The target, a putative pre-16S rRNA nuclease from the Bacteroidota/Chlorobiota group: MSTLSSEARVVGIDVGTKRVGVAVADPLRLFAQPHGTYAPDEALDVLQALRDADGIARIVVGWPLTEEGTAEEATEMVEAYVERIREALGTVEVAREDERYTSEIAKDLLREAGVSQPGRYDKGRVDAAAAAVILQGFLNRTG

The starting binder, a nanobody of 113 residues: QVQLQESGGGLVQPGGSLRLSCAASGTTVSLNIMGWYRQAPGKERELVASIFNWGMTLYAESVEGRFTISRDNVKNTLYLQMNSLKPEDTAMYYCRDFNTNSWGQGTQVTVSS

This is the structural model for those sequences.
């Protein structure tokens, strides 16, 4: 068994129609850090570069569910993007991070800051931060 | 269980400074999104500042440039440095851990001459 897979990076993404936020965990999988915000095609290139440089053990995807557990249009968009990831990266483990609970308020604060103070908290910075919130939630639960 | 204990509040004159502390147990400040809220009598609780595990900070517009949120990972403690205090900063200040949705019991800050 190769130890490369246990040291490969865990990556978080926040999928949108026009922008994809990307975050990466440190090699020890303790801390998530924003990586950047990219157009959807560009983010696939970034993921390929991350895989080629360090390996990717898992991609954590924010899953936009309602409190009833449904969010049909947003879910379909996310599922479609996951399939594009699999096409671009080959076999990679994808984990869903349910956004309904503990991290939701933090993401709302980020979105609100981007609206109220757009010069200080631009959309790119906010989207990459949202991906890091998603990834950190996963790391805290599984770690 | 998570416990958050605020301290450092008090009475201060306008233009003065205070440093609030929030000692945490049962949670790790450096891994979580942490924040400070405040509530003046008869008003809703409002966000003052927050800090993300990677170091990004958010500030309410009313305190930007005057307040600084920070943390000490060894002491597992969150801080709020408050400078150039104004009477409208008078409130009960609360520490919050967003990941556990935990709150402290608050520390009073009163700014008056």
């Amino acid at each position: 068994m190769s130890t490369l897979s246990s040291e490969a990076r865990v990556v978080g993404i926040d999928v949108g129609t026009k922008r994809v936020g990307v975050a990466v965990a440190d090699p020890l999988r303790l801390f998530a850090q924003p990586h950047g915000t990219y157009a959807p095609d560009e983010a696939l290139d970034v993921l390929q570069a991350l895989r080629d440089a360090d390996g990717i053990a898992r991609i954590v995807v924010g899953w936009p569910l309602t409190e009833e557990g449904t969010a049909e249009e947003a879910t379909e968009m996310v599922e479609a993007y996951v399939e594009r990831i699999r096409e671009a990266l080959g076999t990679v483990e994808v984990a869903r991070e349910d956004e309904r609970y503990t991290s939701e308020i933090a993401k709302d604060l980020l979105r609100e800051a981007g609206v109220s103070q757009p010069g200080r908290y631009d959309k790119g910075r906010v989207d990459a931060a949202a991906a890091a919130v998603i990834l950190q939630g996963f790391l805290n639960r599984t770690g | 269980q998570v416990q958050l204990q605020e301290s450092g509040g008090g009475l201060v004159q306008p233009g003065g400074s205070l440093r609030l502390s929030c000692a945490a147990s049962g949670t790790t400040v450096s891994l979580n999104i942490m924040g400070w809220y405040r509530q003046a009598p008869g008003k809703e609780r409002e966000l003052v500042a927050s800090i993300f595990n990677w170091g990004m900070t958010l500030y309410a517009e009313s305190v930007e440039g005057r307040f600084t949120i920070s943390r000490d990972n060894v002491k597992n403690t969150l801080y709020l440095q408050m400078n150039s205090l104004k009477p409208e900063d008078t409130a009960m200040y609360y520490c919050r851990d967003f990941n556990t949705n935990s709150w402290g019991q608050g520390t009073q800050v009163t700014v008056s001459s």

The site was largely helical. The target offered a nonpolar surface around I105, A106, L109, L110, A129 and V133, bordered by polar Q136 and N140, a strand bearing P34, and a loop carrying Q117, R120 and Y121. Residues are numbered sequentially along each chain, not by an antibody scheme.

Nothing was assayed, and every structure and effect on binding was a model's prediction. Each variant was made from the best design so far, called the template, and compared with it. Substitutions always refer to the binder.

## Variant 1: L58D and N99Q

L58, in CDR2, lay against the target's L109, L110 and Y121, while N99, in CDR3, only grazed its N140. By the model's reckoning, the variant was a far weaker binder than the template. No reliable complex emerged. Burying a carboxylate among leucines was a likely cost, although N99Q may have contributed.

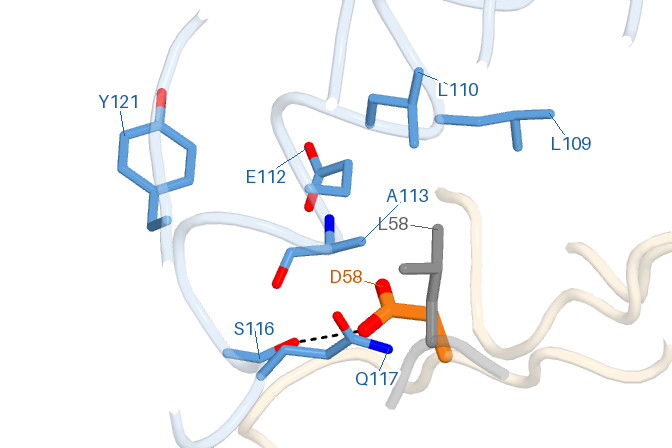
L58D near the target's L109, L110 and Y121, with the old side chain gray, the new one orange and target residues blue. The close-ups each come from a single predicted structure, whose polar contacts are dashed; only those that persist from model to model count as bonds in the text.

## Variant 2: F52W and L58F

F52, also in CDR2, rested on the target's L110 and V133, and L58 on its L109, L110 and Y121. Against the template, the variant lost heavily on predicted affinity. Its position on the target was uncertain. Both residues remained hydrophobic, so their added bulk may have been the difficulty.

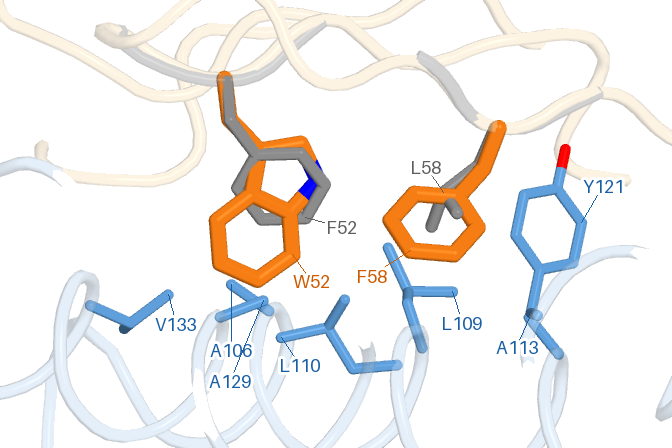
F52W and L58F, laid onto the template's pose, near the target's L109, L110 and V133.

## Variant 3: I33R and L58V

I33, in CDR1, touched the target's A106 and V133, and L58 met the patch around its L109. The substitutions made the modelled interaction much weaker, and no convincing arrangement was found. Arginine brought charge to a nonpolar surface and valine shortened the reach of position 58; either could have been responsible.

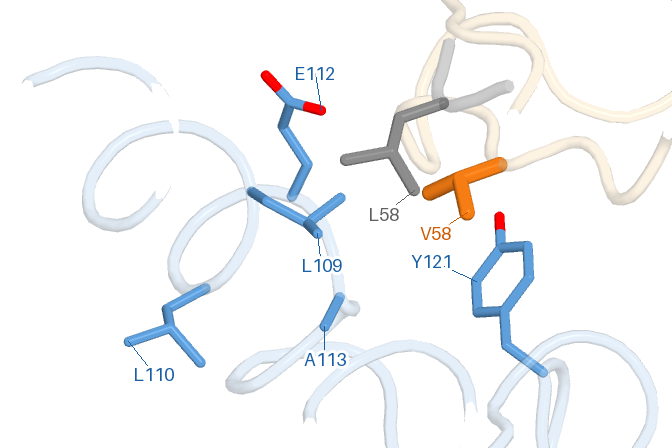
L58V beside the target's L109, L110 and Y121.

## Variant 4: F52K and L58M

In the template, F52 and L58 shared the target's L110 as a packing partner. Predicted affinity was sharply lowered in the variant, which could not be placed with confidence. Methionine is usually a mild replacement for leucine, so the lysine's charge was the likelier problem, though neither was tested alone.

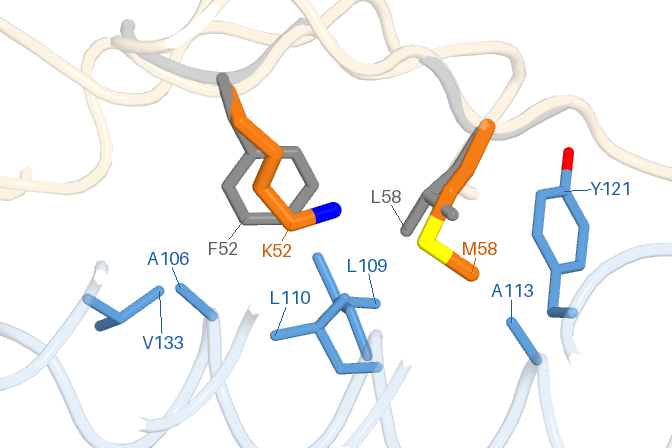
F52K and L58M, laid onto the template's pose, near the target's L109, L110 and V133.

## Variant 5: W54F

W54, in CDR2, lay between the target's strand at Q33 and P34 and its helix at A129 and A132. By the model's reckoning, this variant was a stronger binder, and it became the template.

F54 kept the same partners. Elsewhere, the binder's N99 gained contact with the target's T102, and its L47 left the target's L109. The smaller ring perhaps sat more comfortably and let the binder settle differently.

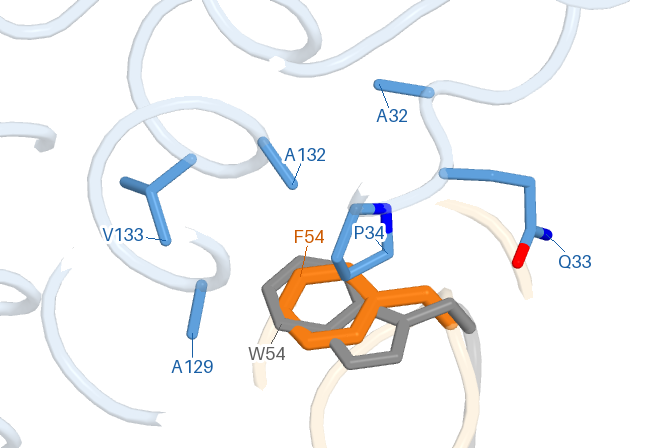
W54F among the target's Q33, P34, A129 and A132.

## Variant 6: F52Y and F54R

F52 covered the target's L110 and V133, and F54 sat beside its P34 and A132. Against the new template, the variant lost badly on computed affinity, with no dependable binding geometry. Both substitutions put polar groups into mostly nonpolar surroundings, probably shedding water without adequate compensation.

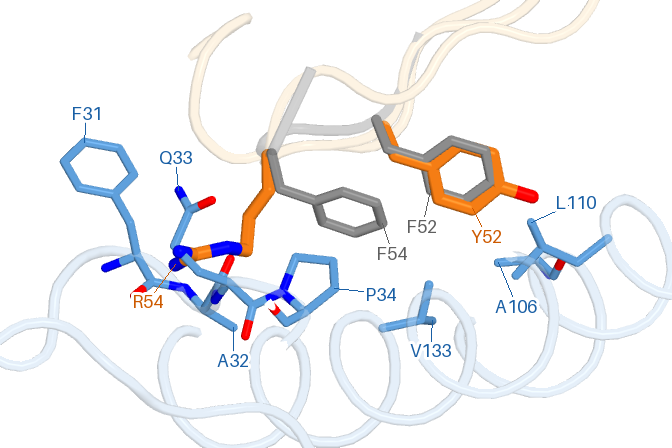
F52Y and F54R, laid onto the template's pose, near the target's P34, L110 and V133.

## Variant 7: L58D and F98M

L58 now touched the target's A113 as well as L109, L110 and Y121, and F98, in CDR3, lay on its I105 and L109. The pair made the predicted interaction far weaker, and the complex was poorly defined. Aspartate again seemed ill suited to this patch, leaving the effect of methionine unknown.

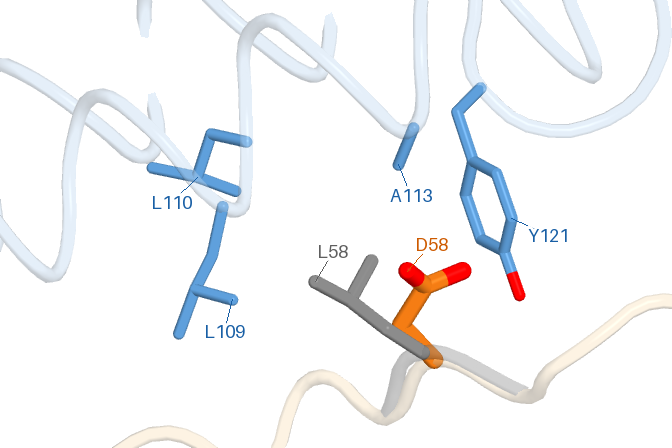
L58D, laid onto the template's pose, near the target's L109, L110, A113 and Y121.

## Variant 8: L31Q and N99L

The binder's L31, in CDR1, touched the target's F31, and its N99 met the target's T102. Predicted affinity was neither appreciably raised nor lowered, and the template was retained.

Q31 kept the old contact, while L99 reached the target's Q136 in addition to T102. Both positions appeared tolerant of a change in polarity, unless opposing effects cancelled.

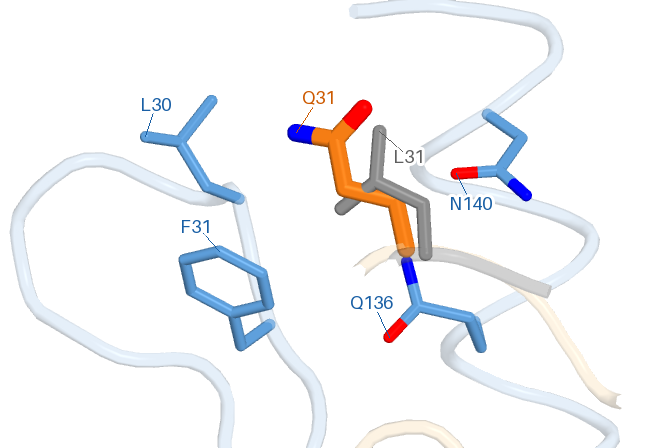
L31Q near the target's F31, Q136 and N140.

## Variant 9: F54W and F98Y

F54 occupied the space by the target's P34, A129 and A132, and F98 covered its I105 and L109. By the model's reckoning, the variant was a much weaker binder, without a trustworthy pose. Because it amounted to the starting design plus F98Y, suspicion fell on the tyrosine hydroxyl, a poor match for aliphatic neighbors. Restoring tryptophan presumably also gave up the earlier gain.

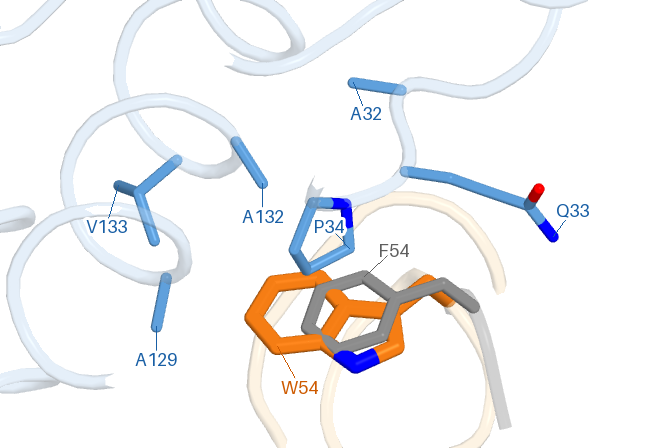
F54W among the target's Q33, P34, A129 and A132.

## Variant 10: L58I and N99T

L58 packed against the target's L109, L110, A113 and Y121, and N99 against its T102. The variant won on predicted affinity by a wide margin and became the template.

I58 retained leucine's partners, and T99 merely brushed the target's Y101, T102 and I105. The surrounding contacts shifted: the binder's L31 moved from the target's F31 to N140, its I33 gained the target's T102 and I105, and both I33 and F52 left the target's V133. Branching closer to the backbone may have reseated the binder, but the credit could not be divided between the substitutions.

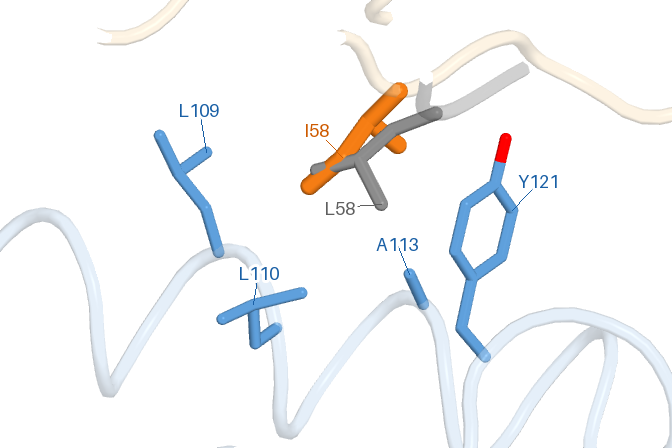
L58I against the target's L109, L110, A113 and Y121.

## Variant 11: N53G

N53, in CDR2, hydrogen-bonded to the backbone of the target's V133 and packed against V133 and Q136. Relative to the template, the substitution made the modelled interaction much weaker.

G53 made no lasting contact. The binder's F52 regained the target's V133, but its L31 lost the target's N140 and its I33 lost T102 and I105. The asparagine had probably helped to position the neighboring loop as well as supplying its own bond.

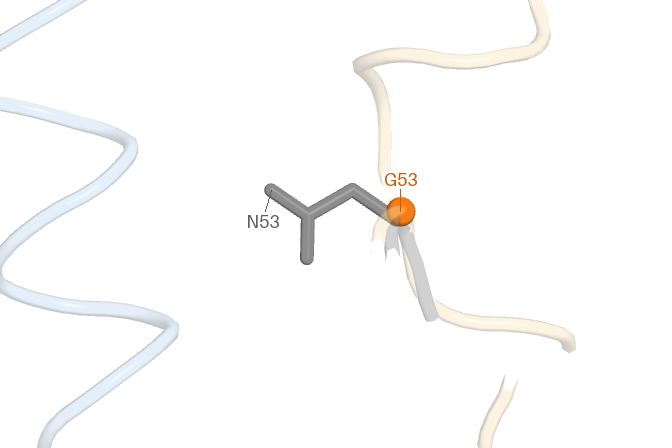
N53G, with the template laid onto the variant's pose and no target residue close enough to be drawn.

## Variant 12: F52R and N53D

F52 now lay on the target's A106, L109 and L110, while N53 bonded to the backbone of its V133. Computed affinity was greatly lowered, and no credible complex formed. Arginine put charge on a nonpolar surface, and aspartate kept asparagine's shape but lacked its hydrogen-bond donor. Either might have sufficed.

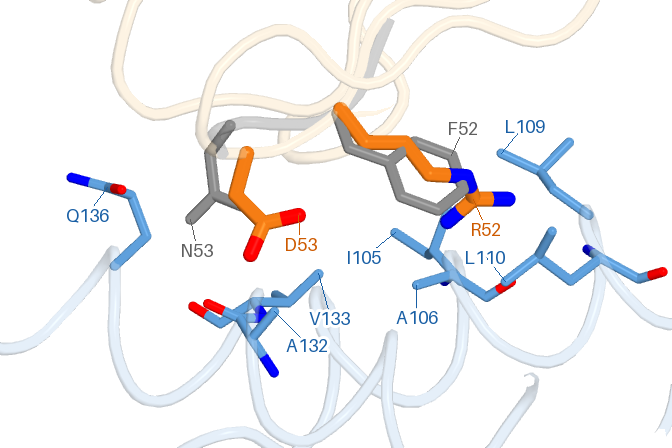
F52R and N53D, laid onto the template's pose, near the target's L109, L110, V133 and Q136.

## Variant 13: V29I and L31S

V29, in CDR1, had no persistent contact with the target, and L31 leaned on its N140. By the model's reckoning, the variant was a stronger binder, and it became the template.

S31 hydrogen-bonded to the target's N140, as did the backbone of the binder's S30, while I29 stayed out of contact. A small hydroxyl plausibly suited the amide better than leucine had, although an indirect effect of V29I could not be excluded.

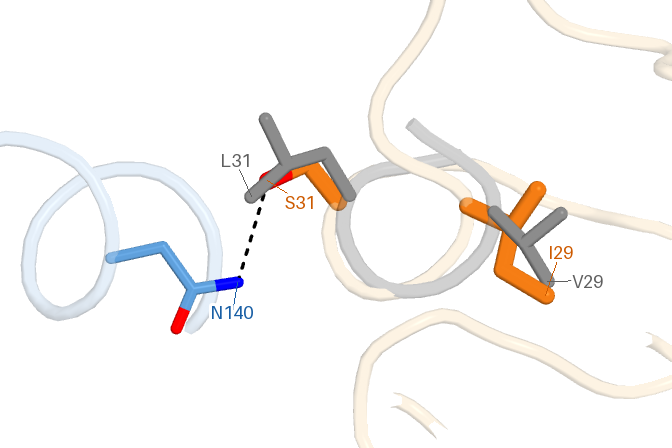
V29I and L31S, shown with the target's N140.

## Variant 14: M56I and Y59Q

M56, in CDR2, touched the target's L110, and Y59 used its backbone to hydrogen-bond with the target's Q117 and Y121. Against the template, the variant lost heavily on predicted affinity.

I56 left L110 and only skimmed the target's R125, and Q59 kept the bond to Q117 but not Y121. Isoleucine may have lacked methionine's reach, or the two changes may have disturbed the local backbone.

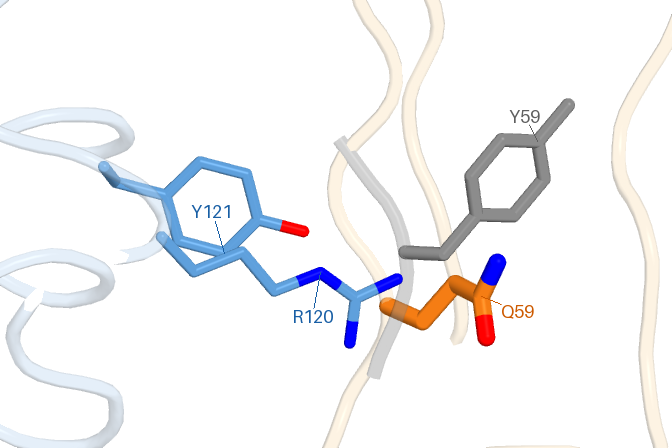
Y59Q near the target's R120 and Y121.

## Variant 15: I33V and Y59W

I33 packed on the target's T102, I105 and A106, and the backbone of Y59 held its Q117 and Y121. The substitutions made the predicted interaction weaker.

W59 preserved those bonds and added packing on the target's R120, but V33 retained only A106. Among other shifts, the binder's S30 lost its bond to the target's N140, and its N53 switched from the target's V133 backbone to Q136. The shorter valine was a plausible cause, though it was not isolated.

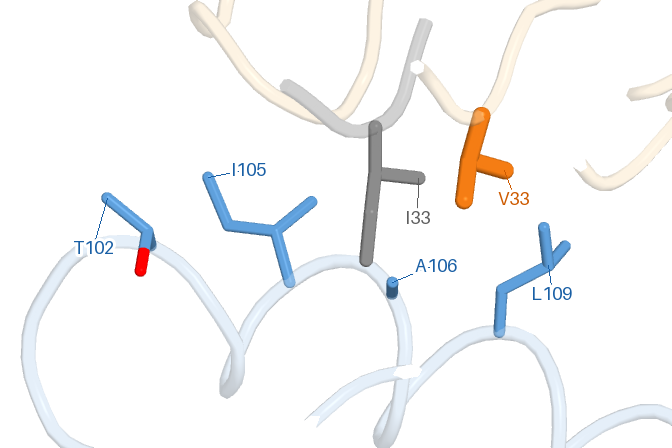
I33V beside the target's T102, I105 and A106.

## Variant 16: N53V

N53 packed against the target's V133 and Q136 and bonded to the V133 backbone. With valine there, modelled affinity was lowered.

V53 touched the target's F31 and Q136 without a hydrogen bond, and the binder's I33 slid from the target's T102 and I105 to V133. The penalty was milder than with glycine, suggesting that packing replaced part of asparagine's role.

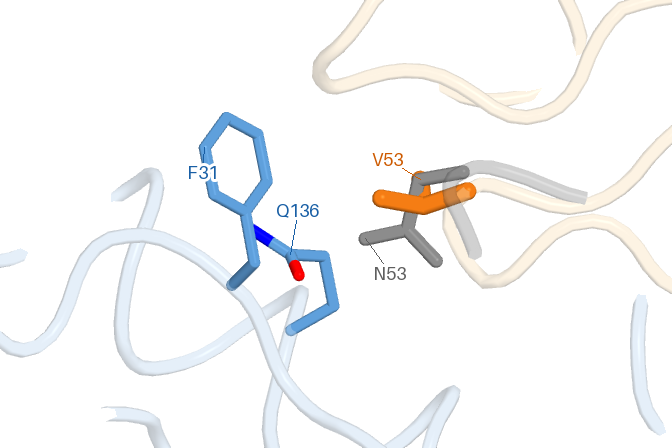
N53V near the target's F31 and Q136, with the template laid onto the variant's pose.

## Variant 17: I58F and T99S

I58 sat among the target's L109, L110, A113 and Y121, and T99 lightly touched its T102 and I105. By the model's reckoning, the variant was a far weaker binder, and its placement was unreliable. As in variant 2, a ring at position 58 may have been too bulky, but again a second substitution accompanied it.

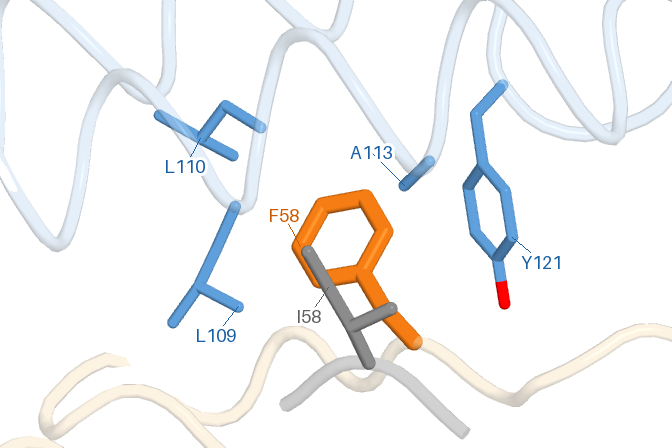
I58F among the target's L109, L110, A113 and Y121.

## Variant 18: F98P

F98 spanned the target's I105 and L109. Against the template, the variant suffered a large loss in predicted affinity.

P98 reached only I105, and the binder's I58 lost the target's A113. Proline probably covered too little of the helix and may also have constrained CDR3.

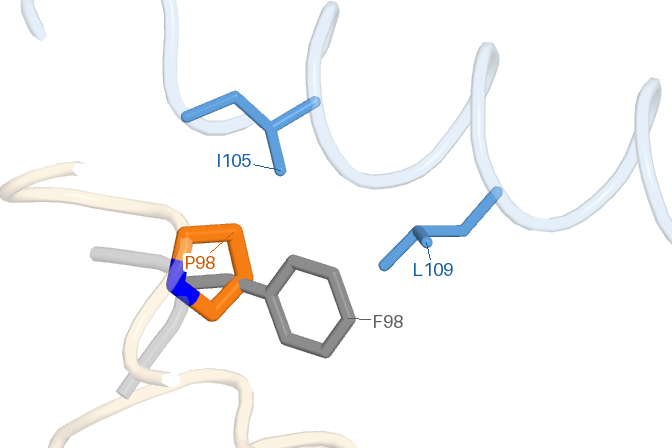
F98P beside the target's I105 and L109.

## The resulting design

The best design was variant 13, carrying V29I, L31S, W54F, L58I and N99T. It was predicted to bind far more strongly than the starting nanobody, through a confidently modelled interface.

Its sequence: QVQLQESGGGLVQPGGSLRLSCAASGTTISSNIMGWYRQAPGKERELVASIFNFGMTIYAESVEGRFTISRDNVKNTLYLQMNSLKPEDTAMYYCRDFTTNSWGQGTQVTVSS

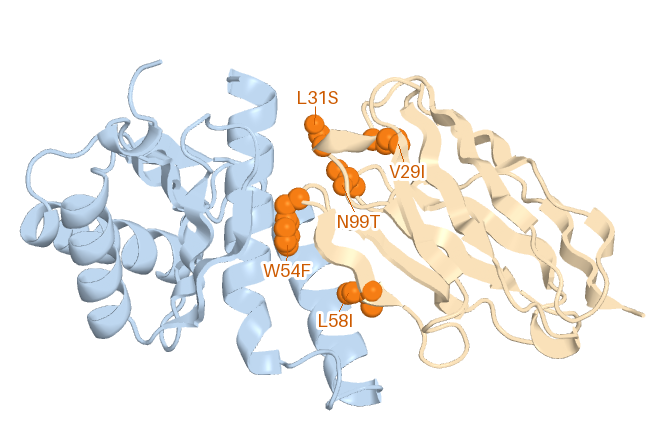
The final complex, with the target pale blue, the binder pale orange and side chains that differ from the start as orange spheres.

## What the target wanted

The predictions favored closely fitted hydrophobic side chains over the target's helical face from I105 to A113. The binder's I33, F52, M56, I58 and F98 supplied these, while its F54, preferred to tryptophan, lay against the target's P34, A129, A132, V133 and Q136.

Around this core, the model favored specific polar partners: the binder's N53 for the target's V133 backbone, S30 and S31 for N140, and the backbone of Y59 for Q117 and Y121. A salt bridge from framework E64 to the target's R120 persisted, though it was never varied.

The changes to avoid, on these predictions, were charge or added bulk in the core, a hydroxyl on the ring at 98, shorter side chains at 33, 58 or 98, and loss of the amide at 53. The warnings for 53 and 98 were the firmest, since the others rested on paired substitutions.